# Side-chain changes in a nanobody against a Hoylesella DUF4276 family protein

Target sequence: MSVKRLIIICEGETEQEFCKALLMPELSKQNISVYCPRIKKSMGGIVKWDDLRNQILNHLRENAFVTLFIDYYGLTDKHHFPAWEEVLCKQDKQEIINRLCEGMECDINDRRFIPYIQLHEFESLLFHDIDSFDHVFSEKDFIDRDELTHILEQYPNPEEINNGRDTSPSHRLSKIINGYQKVIYGNVIAMEIGLDGIRKKCPLFNKWVERLLALS

Starting nanobody (VHH) sequence: AVQLQASGGGFVQPGGSLRLSCAASGFTSKYYVIGWFRQAPGKEREFVSSIFSILGYTNYADSVKGRFTISRDNSKNTVYLQMNSLRAEDTATYYCAKGRFPDDLEEADYWGQGTQVTVSS

Predicted structure:
């Protein structure tokens, strides 16, 4: 069996550490070699589609499969993603993500490109259960543990936690956990949940991971 | 109980290298931070470097960036500080400390006995 090469273009350090800690170990068991570079020309977030597109095409020339791990939250009309104006009239967030991914896939037009956009934010994935937080944090670490419990009850699918400025998943965590730090705290929580736990509750994320594992 | 065992200090000429080790035991969680601090006579203890147990997250004081490298071997519960391009101002007693998260290190309850590093021509 030949070793497949996969490049996961990550929006930031938080996504890179997630790939290294949770995805790479499972993908390597399937003989998939993973490299997770950050977005080129980024100052800490998403870039215009033209720049990201060029990076994708360059990585495809390396005889590798290419996918993305980027957040929906930071996307605006200024980034000029394919199908952006079409999704402005849609209400269903999963339809929005699916249409944007179809647009990127059509524009790249290469079977080795696997589109993905994390619905809302990376931190959506962390809202799994209270026990995972209790294993990581002590009583002094919580600003508002009861709010965490409320959110978990309200959103059985964490991907649906809404994407307002004051209601984004990362904003909620910063109000729940004292001194919340995206890279360390986010990934420690993710590791306590485990990849299988995240996949169980997050259908869009699970579908993406299934496509990556199927490369073997 | 948590025990921290610092070792690897010694005498070295300027420009030389040393590797310090901090062996730790008594863990109740797989998530922890180990930090190195140093103190020269008559001076306050200062942060040198830290590493988180699971992720590749590291931090360095500006005075040691590019010269010191922190690493870990979780199978041996040991953290290493590789000190290169040593200077006279690096002379100090070096201590390791354990916390749960980086913010906890400055108030850590667990400190190892120190190991002396002397850099002199």
């Amino acid at each position: 069996m030949s070793v497949k090469r996969l490049i996961i273009i990550c929006e930031g350090e938080t996504e890179q550490e997630f790939c290294k800690a949770l995805l790479m170990p499972e993908l390597s068991k399937q003989n998939i070699s993973v490299y997770c570079p950050r977005i080129k020309k980024s100052m800490g977030g998403i870039v215009k589609w033209d720049d990201l597109r060029n990076q994708i095409l360059n990585h495809l020339r390396e005889n590798a499969f290419v996918t993305l791990f980027i957040d929906y939250y930071g996307l605006t009309d200024k980034h000029h993603f394919p199908a952006w104006e079409e999704v402005l009239c849609k209400q269903d967030k999963q339809e929005i993500i699916n249409r944007l991914c179809e647009g990127m896939e059509c524009d790249i037009n290469d079977r080795r490109f696997i589109p993905y956009i994390q619905l809302h934010e990376f931190e959506s994935l962390l809202f799994h259960d209270i026990d995972s937080f209790d294993h990581v944090f002590s009583e002094k670490d919580f600003i508002d543990r009861d709010e965490l419990t409320h959110i978990l009850e309200q959103y059985p699918n964490p991907e649906e936690i809404n994407n307002g400025r004051d209601t984004s998943p990362s904003h909620r965590l910063s109000k729940i956990i004292n001194g919340y730090q995206k890279v360390i705290y986010g990934n420690v929580i993710a590791m306590e949940i485990g990849l299988d736990g995240i996949r169980k509750k997050c259908p869009l994320f699970n579908k993406w991971v299934e496509r990556l594992l199927a490369l073997s | 109980a948590v025990q921290l065992q610092a070792s690897g200090g010694g005498f070295v000429q300027p420009g030389g290298s040393l590797r310090l080790s901090c062996a730790a035991s008594g863990f109740t969680s797989k998530y922890y931070v180990i930090g190195w601090f140093r103190q020269a006579p008559g001076k306050e203890r200062e942060f040198v470097s830290s590493i988180f147990s699971i992720l590749g997250y590291t931090n360095y004081a500006d005075s040691v960036k590019g010269r010191f490298t922190i690493s870990r071997d979780n199978s041996k519960n040991t953290v290493y500080l590789q000190m290169n391009s040593l200077r006279a101002e690096d002379t100090a007693t070096y201590y390791c400390a354990k916390g749960r998260f980086p913010d906890d290190l400055e108030e850590a309850d667990y400190w190892g006995q120190g190991t002396q590093v002397t850099v002199s021509s």

The site on the target is mostly helical. V136, V183, I184, Y185, V188, M191 and the loop residue F137 offer nonpolar surface, alongside charged and polar residues such as E17, H135, S138, K140, D141, N187 and E192.

All structures and binding changes here are computed, not measured. Numbering is sequential along each chain and follows no antibody scheme. Each variant is built from and compared with the best design so far, called the reference. At first this is the starting nanobody, which has no reliable placement on the target, so its contacts are unknown.

## F52->L

What happens when binder F52, in CDR2, trades its aromatic ring for the smaller leucine side chain?

Predicted affinity decreases. Leucine keeps the position hydrophobic, but neither design is placed well enough for contacts to explain the result.

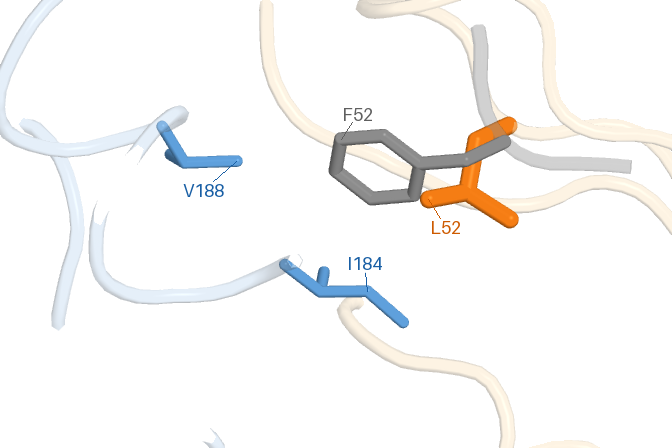
F52->L with target I184 and V188, showing the old side chain in gray, the new one in orange and target residues in blue. Here and below, any dashes link polar atoms that lie close in one sampled model; the text goes by what most predictions agree on, which may be fewer bonds.

## Y57->D/F101->M

Aspartate puts a negative charge at binder position 57 in CDR2, and flexible methionine replaces F101 in CDR3. How does the nanobody fare?

It is expected to be a weaker binder, and its placement stays uncertain. Removing aromatic surface may suit a largely nonpolar site poorly, though neither change can be singled out.

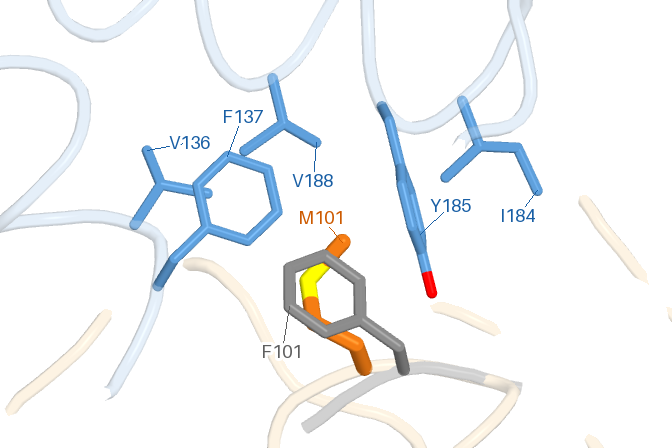
F101->M with target V136, F137, I184, Y185 and V188.

## L55->G

Glycine removes the side chain of binder L55 in CDR2. Which way does the prediction move?

Predicted affinity is lower, with no dependable contacts to inspect. Lost hydrophobic surface and a floppier loop are both plausible causes.

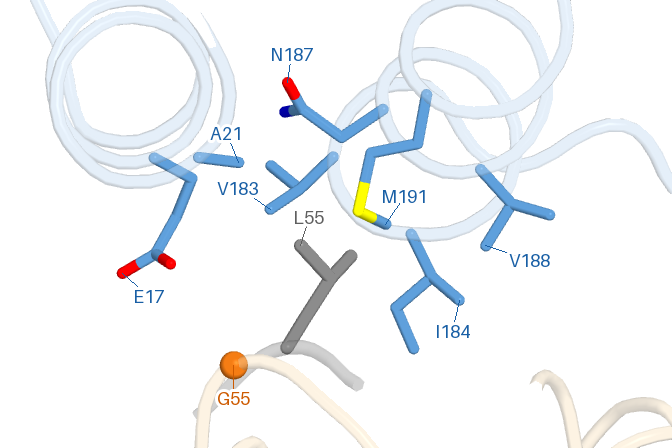
L55->G with target residues including I184, N187, V188 and M191.

## Y31->H/I54->L

Binder Y31 in CDR1 takes a smaller, more polar ring, while I54 in CDR2 becomes its differently branched isomer. What is the joint effect?

The calculation disfavors the pair. The complex remains ill defined, leaving the cause open.

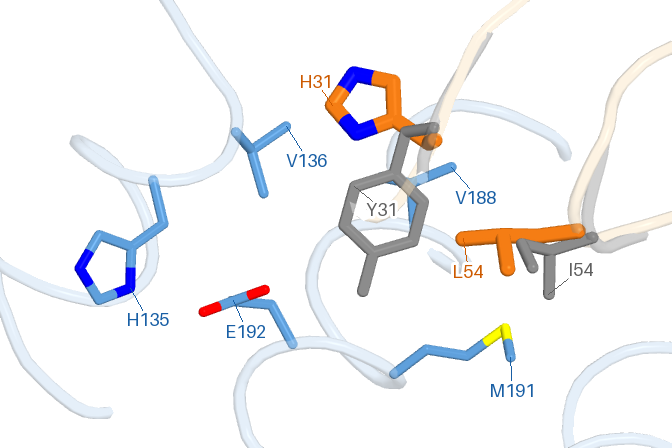
Y31->H/I54->L with target H135, V136, V188, M191 and E192.

## F52->L/D103->S

What if leucine at binder position 52 comes with a small, neutral serine in place of the acidic D103 in CDR3?

Predicted affinity is lower, as with F52->L alone, and no trustworthy placement emerges to show why. The starting nanobody remains the reference.

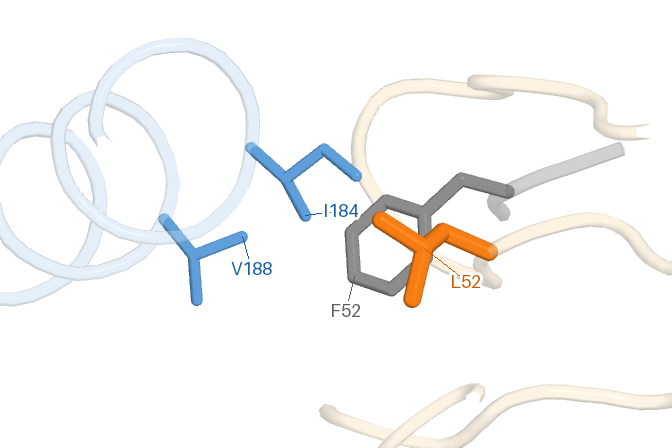
F52->L beside target I184 and V188.

## I34->M/Y57->F

Binder I34 in CDR1 becomes unbranched methionine, and Y57 keeps its ring without the hydroxyl. How does this variant compare?

Predicted affinity increases, and both changes enter the reference. The nanobody now has a defined position, with F57 against target E17, V183 and I184, while M34 makes no consistent target contact. A plain phenyl ring may suit these nonpolar side chains and the carbon stem of E17, although M34 could contribute through the nanobody's own packing.

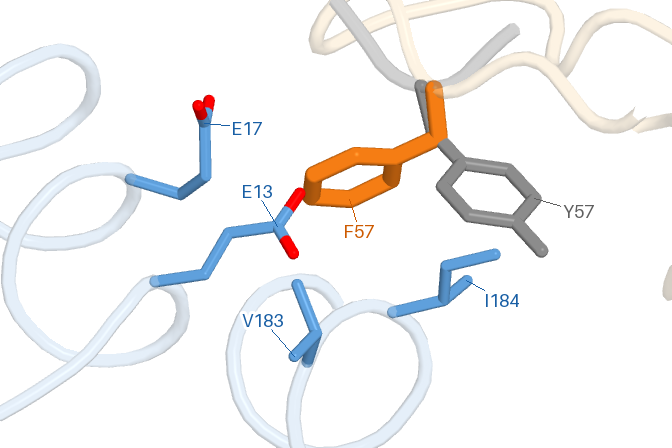
Y57->F with target E13, E17, V183 and I184.

## K30->N/F57->Y

Binder K30 in CDR1 forms a salt bridge with target E192, and F57 rests on target E17, V183 and I184. What follows from making position 30 neutral and returning the hydroxyl to position 57?

The variant is disfavored by the calculation and can no longer be placed reliably. Asparagine cannot form the salt bridge, and the hydroxyl may be costly to bury, so either could be responsible. M34 is still present and does not secure the placement here.

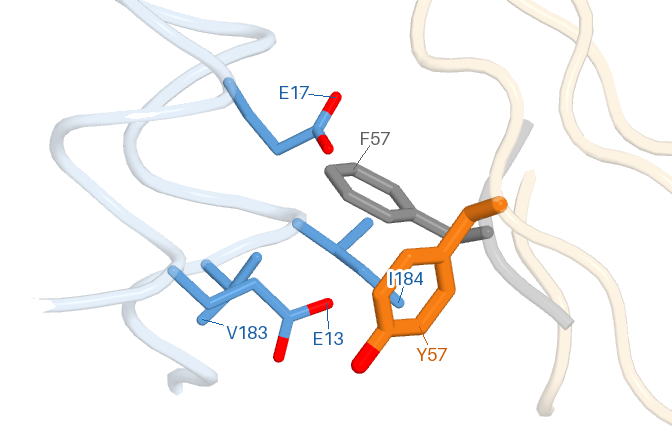
F57->Y with target E13, E17, V183 and I184.

## F52->L/D103->S with M34 and F57

In the reference, binder F52 lies against target I184 and V188, while D103 only grazes target G179, Q181 and Y185. How do leucine and serine fare in this setting?

Predicted affinity decreases, and the binding geometry becomes uncertain. The contacts do not reveal which change matters or why.

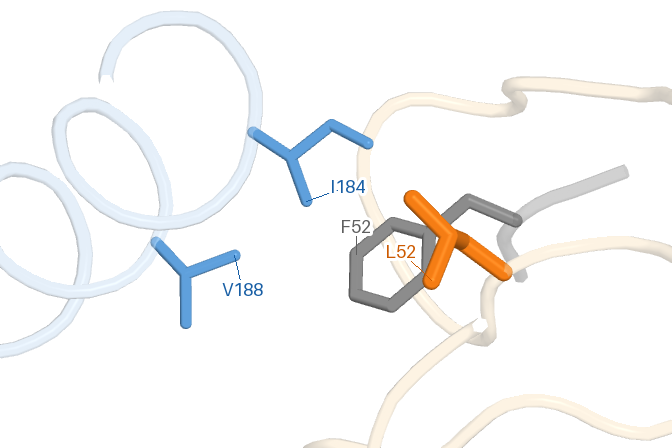
F52->L near target I184 and V188.

## Y31->F/R100->K

Binder Y31 touches target V188 and hydrogen-bonds to E192, and binder R100 in CDR3 forms a salt bridge with target D141. What do phenylalanine and lysine do here?

Predicted affinity is about the same, and the reference keeps Y31 and R100. F31 retains the V188 contact without the hydrogen bond, while K100 hydrogen-bonds to the backbone of target V136 instead of pairing with D141. The original polar contacts may add little in this setting, or the new one may offset their loss.

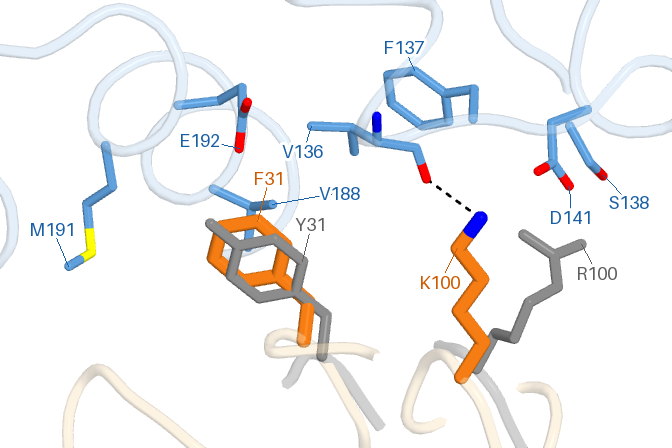
Y31->F/R100->K with target residues including V136, D141, V188 and E192.

## F52->I

Binder F52 contacts target I184 and V188. What is the effect of isoleucine, which branches next to the backbone?

This variant is expected to be a weaker binder, and its position on the target is unresolved. Hydrophobic character alone seems insufficient at position 52, so shape probably matters too.

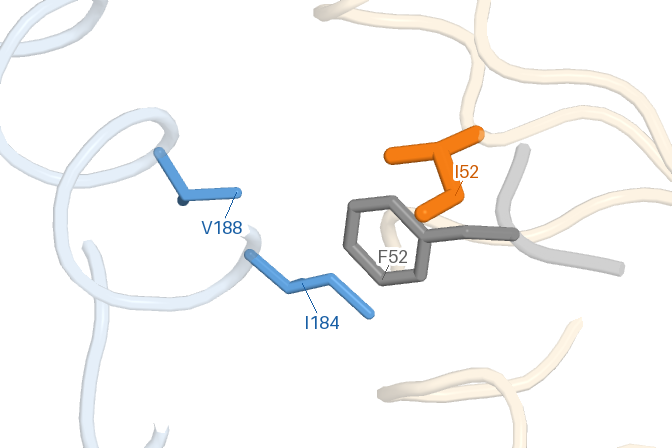
F52->I with target I184 and V188.

## F57->R

Binder F57 meets the target's acidic E17 as well as V183 and I184. How does positively charged arginine compare?

Predicted affinity is lower, and there is no credible placement to support a salt bridge with E17. Aspartate, tyrosine and arginine at this position have each appeared in disfavored variants, suggesting a preference for a nonpolar ring, though only arginine is tested alone.

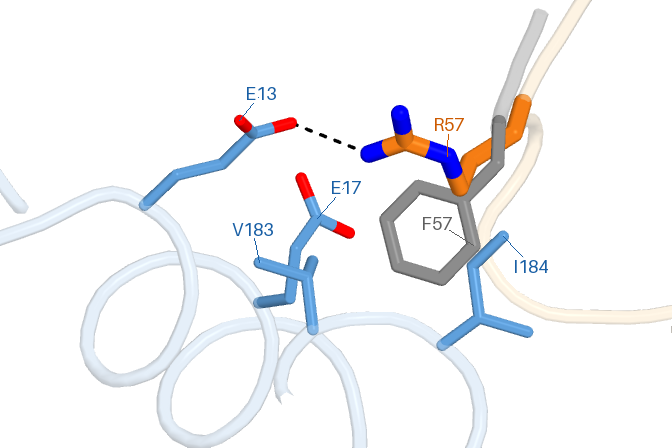
F57->R with target E13, E17, V183 and I184.

## L55->H

Binder L55 sits against target N187. What happens with histidine, whose ring can form hydrogen bonds?

Predicted affinity decreases sharply, and the nanobody loses its defined position. Together with the glycine result, this suggests that position 55 needs nonpolar bulk, even beside a polar target residue.

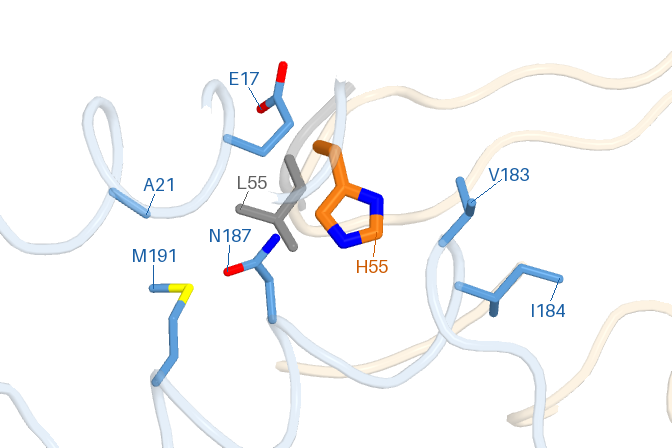
L55->H with target residues including V183, I184, N187 and M191.

## G99->I

Binder G99 in CDR3 has no persistent contact with the target. Does a bulky isoleucine there make a difference?

The calculation favors it, and I99 joins the reference. I99 makes no stable target contact either, but its neighbors adjust: binder R100 gains packing against target K140, binder F101 against target V188, and binder P102 against target F137 while leaving I184. Isoleucine allows fewer backbone conformations than glycine and may hold CDR3 in a better-fitting shape.

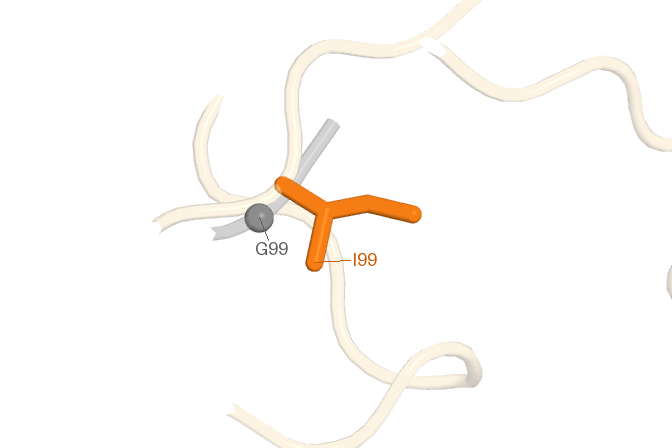
G99->I, with no target residue close enough to be drawn.

## F52->M/R100->K

Binder F52 rests on target I184 and V188. Binder R100 now hydrogen-bonds to target S138, pairs with D141 and lies against K140 despite their like charges. What comes of substituting methionine and lysine?

Predicted affinity is far lower, with no reliable geometry for the complex. Lysine may fail to reproduce the contacts of arginine's broad guanidinium group, or methionine may fit poorly. R100->K was tolerated alongside Y31->F before I99 arrived, so it cannot simply take the blame.

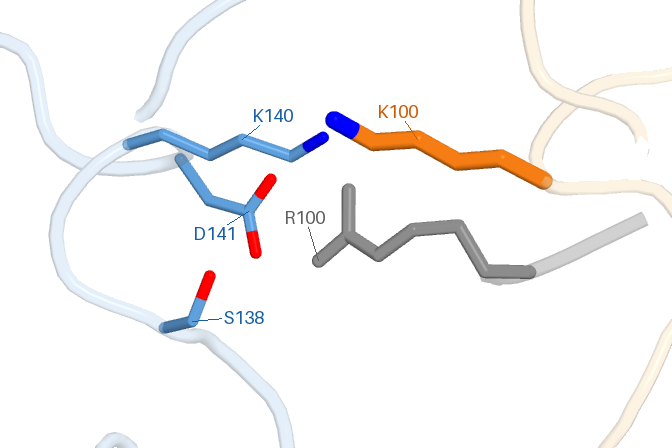
R100->K, with the variant laid onto the reference's pose, beside target S138, K140 and D141.

## F52->L/A108->P

Binder F52 touches target I184 and V188, whereas A108 in CDR3 has no regular target contact. How does leucine at 52 fare together with proline at 108?

Predicted affinity is much higher, and this variant becomes the reference. L52 only brushes I184 and V188, and P108 has no lasting target contact. Packing is gained elsewhere: binder Y31 on target E192, binder I54 on target V188, and binder L55 on target N187, a contact also seen in an earlier reference.

Proline may stiffen CDR3, and leucine may let neighboring residues settle closer. Yet every earlier variant with F52->L was disfavored. Leucine may help only in this new setting, or P108 may outweigh a cost of leucine; no variant separates these possibilities.

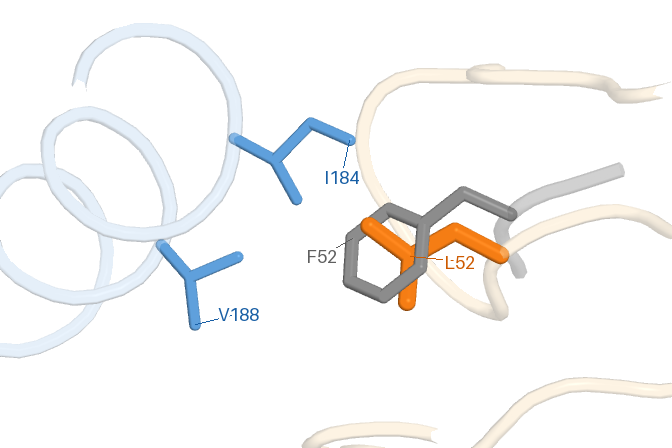
F52->L alongside target I184 and V188.

## The resulting design

The best design carries I34->M/F52->L/Y57->F/G99->I/A108->P. It is expected to be a much stronger binder than the starting nanobody, with moderate confidence in the modelled interface.

Final sequence: AVQLQASGGGFVQPGGSLRLSCAASGFTSKYYVMGWFRQAPGKEREFVSSILSILGFTNYADSVKGRFTISRDNSKNTVYLQMNSLRAEDTATYYCAKIRFPDDLEEPDYWGQGTQVTVSS

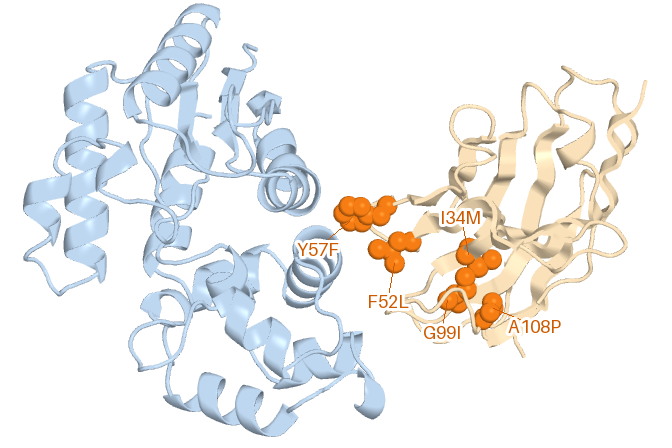
The whole final complex, with the target in pale blue, the binder in pale orange and side chains that differ from the start as orange spheres.

## What this target wants from a binder

The predictions favor nonpolar side chains over the target's helical surface from V183 to M191. In the binder's CDR2, I54 covers target V188 and M191, L55 meets those residues and N187, and F57 lies on E17, V183 and I184. In CDR3, binder F101 contacts target V136, I184, Y185 and V188, and binder P102 contacts target F137, D141 and Y185.

Around this patch, the favored design pairs positive side chains with acidic ones. Binder K30 forms a salt bridge with target E192, and binder R100 pairs with target D141 and hydrogen-bonds to S138. Binder Y31 lays an aromatic ring against target H135, V136, V188 and E192, though its hydrogen bond to E192 may be dispensable.

The calculation also rewards changes outside the contact surface: isoleucine at binder position 99, and proline at 108 together with leucine at 52. It argues against glycine or histidine at 55, charged or more polar replacements for F57, and replacing F52 without the accompanying CDR3 changes.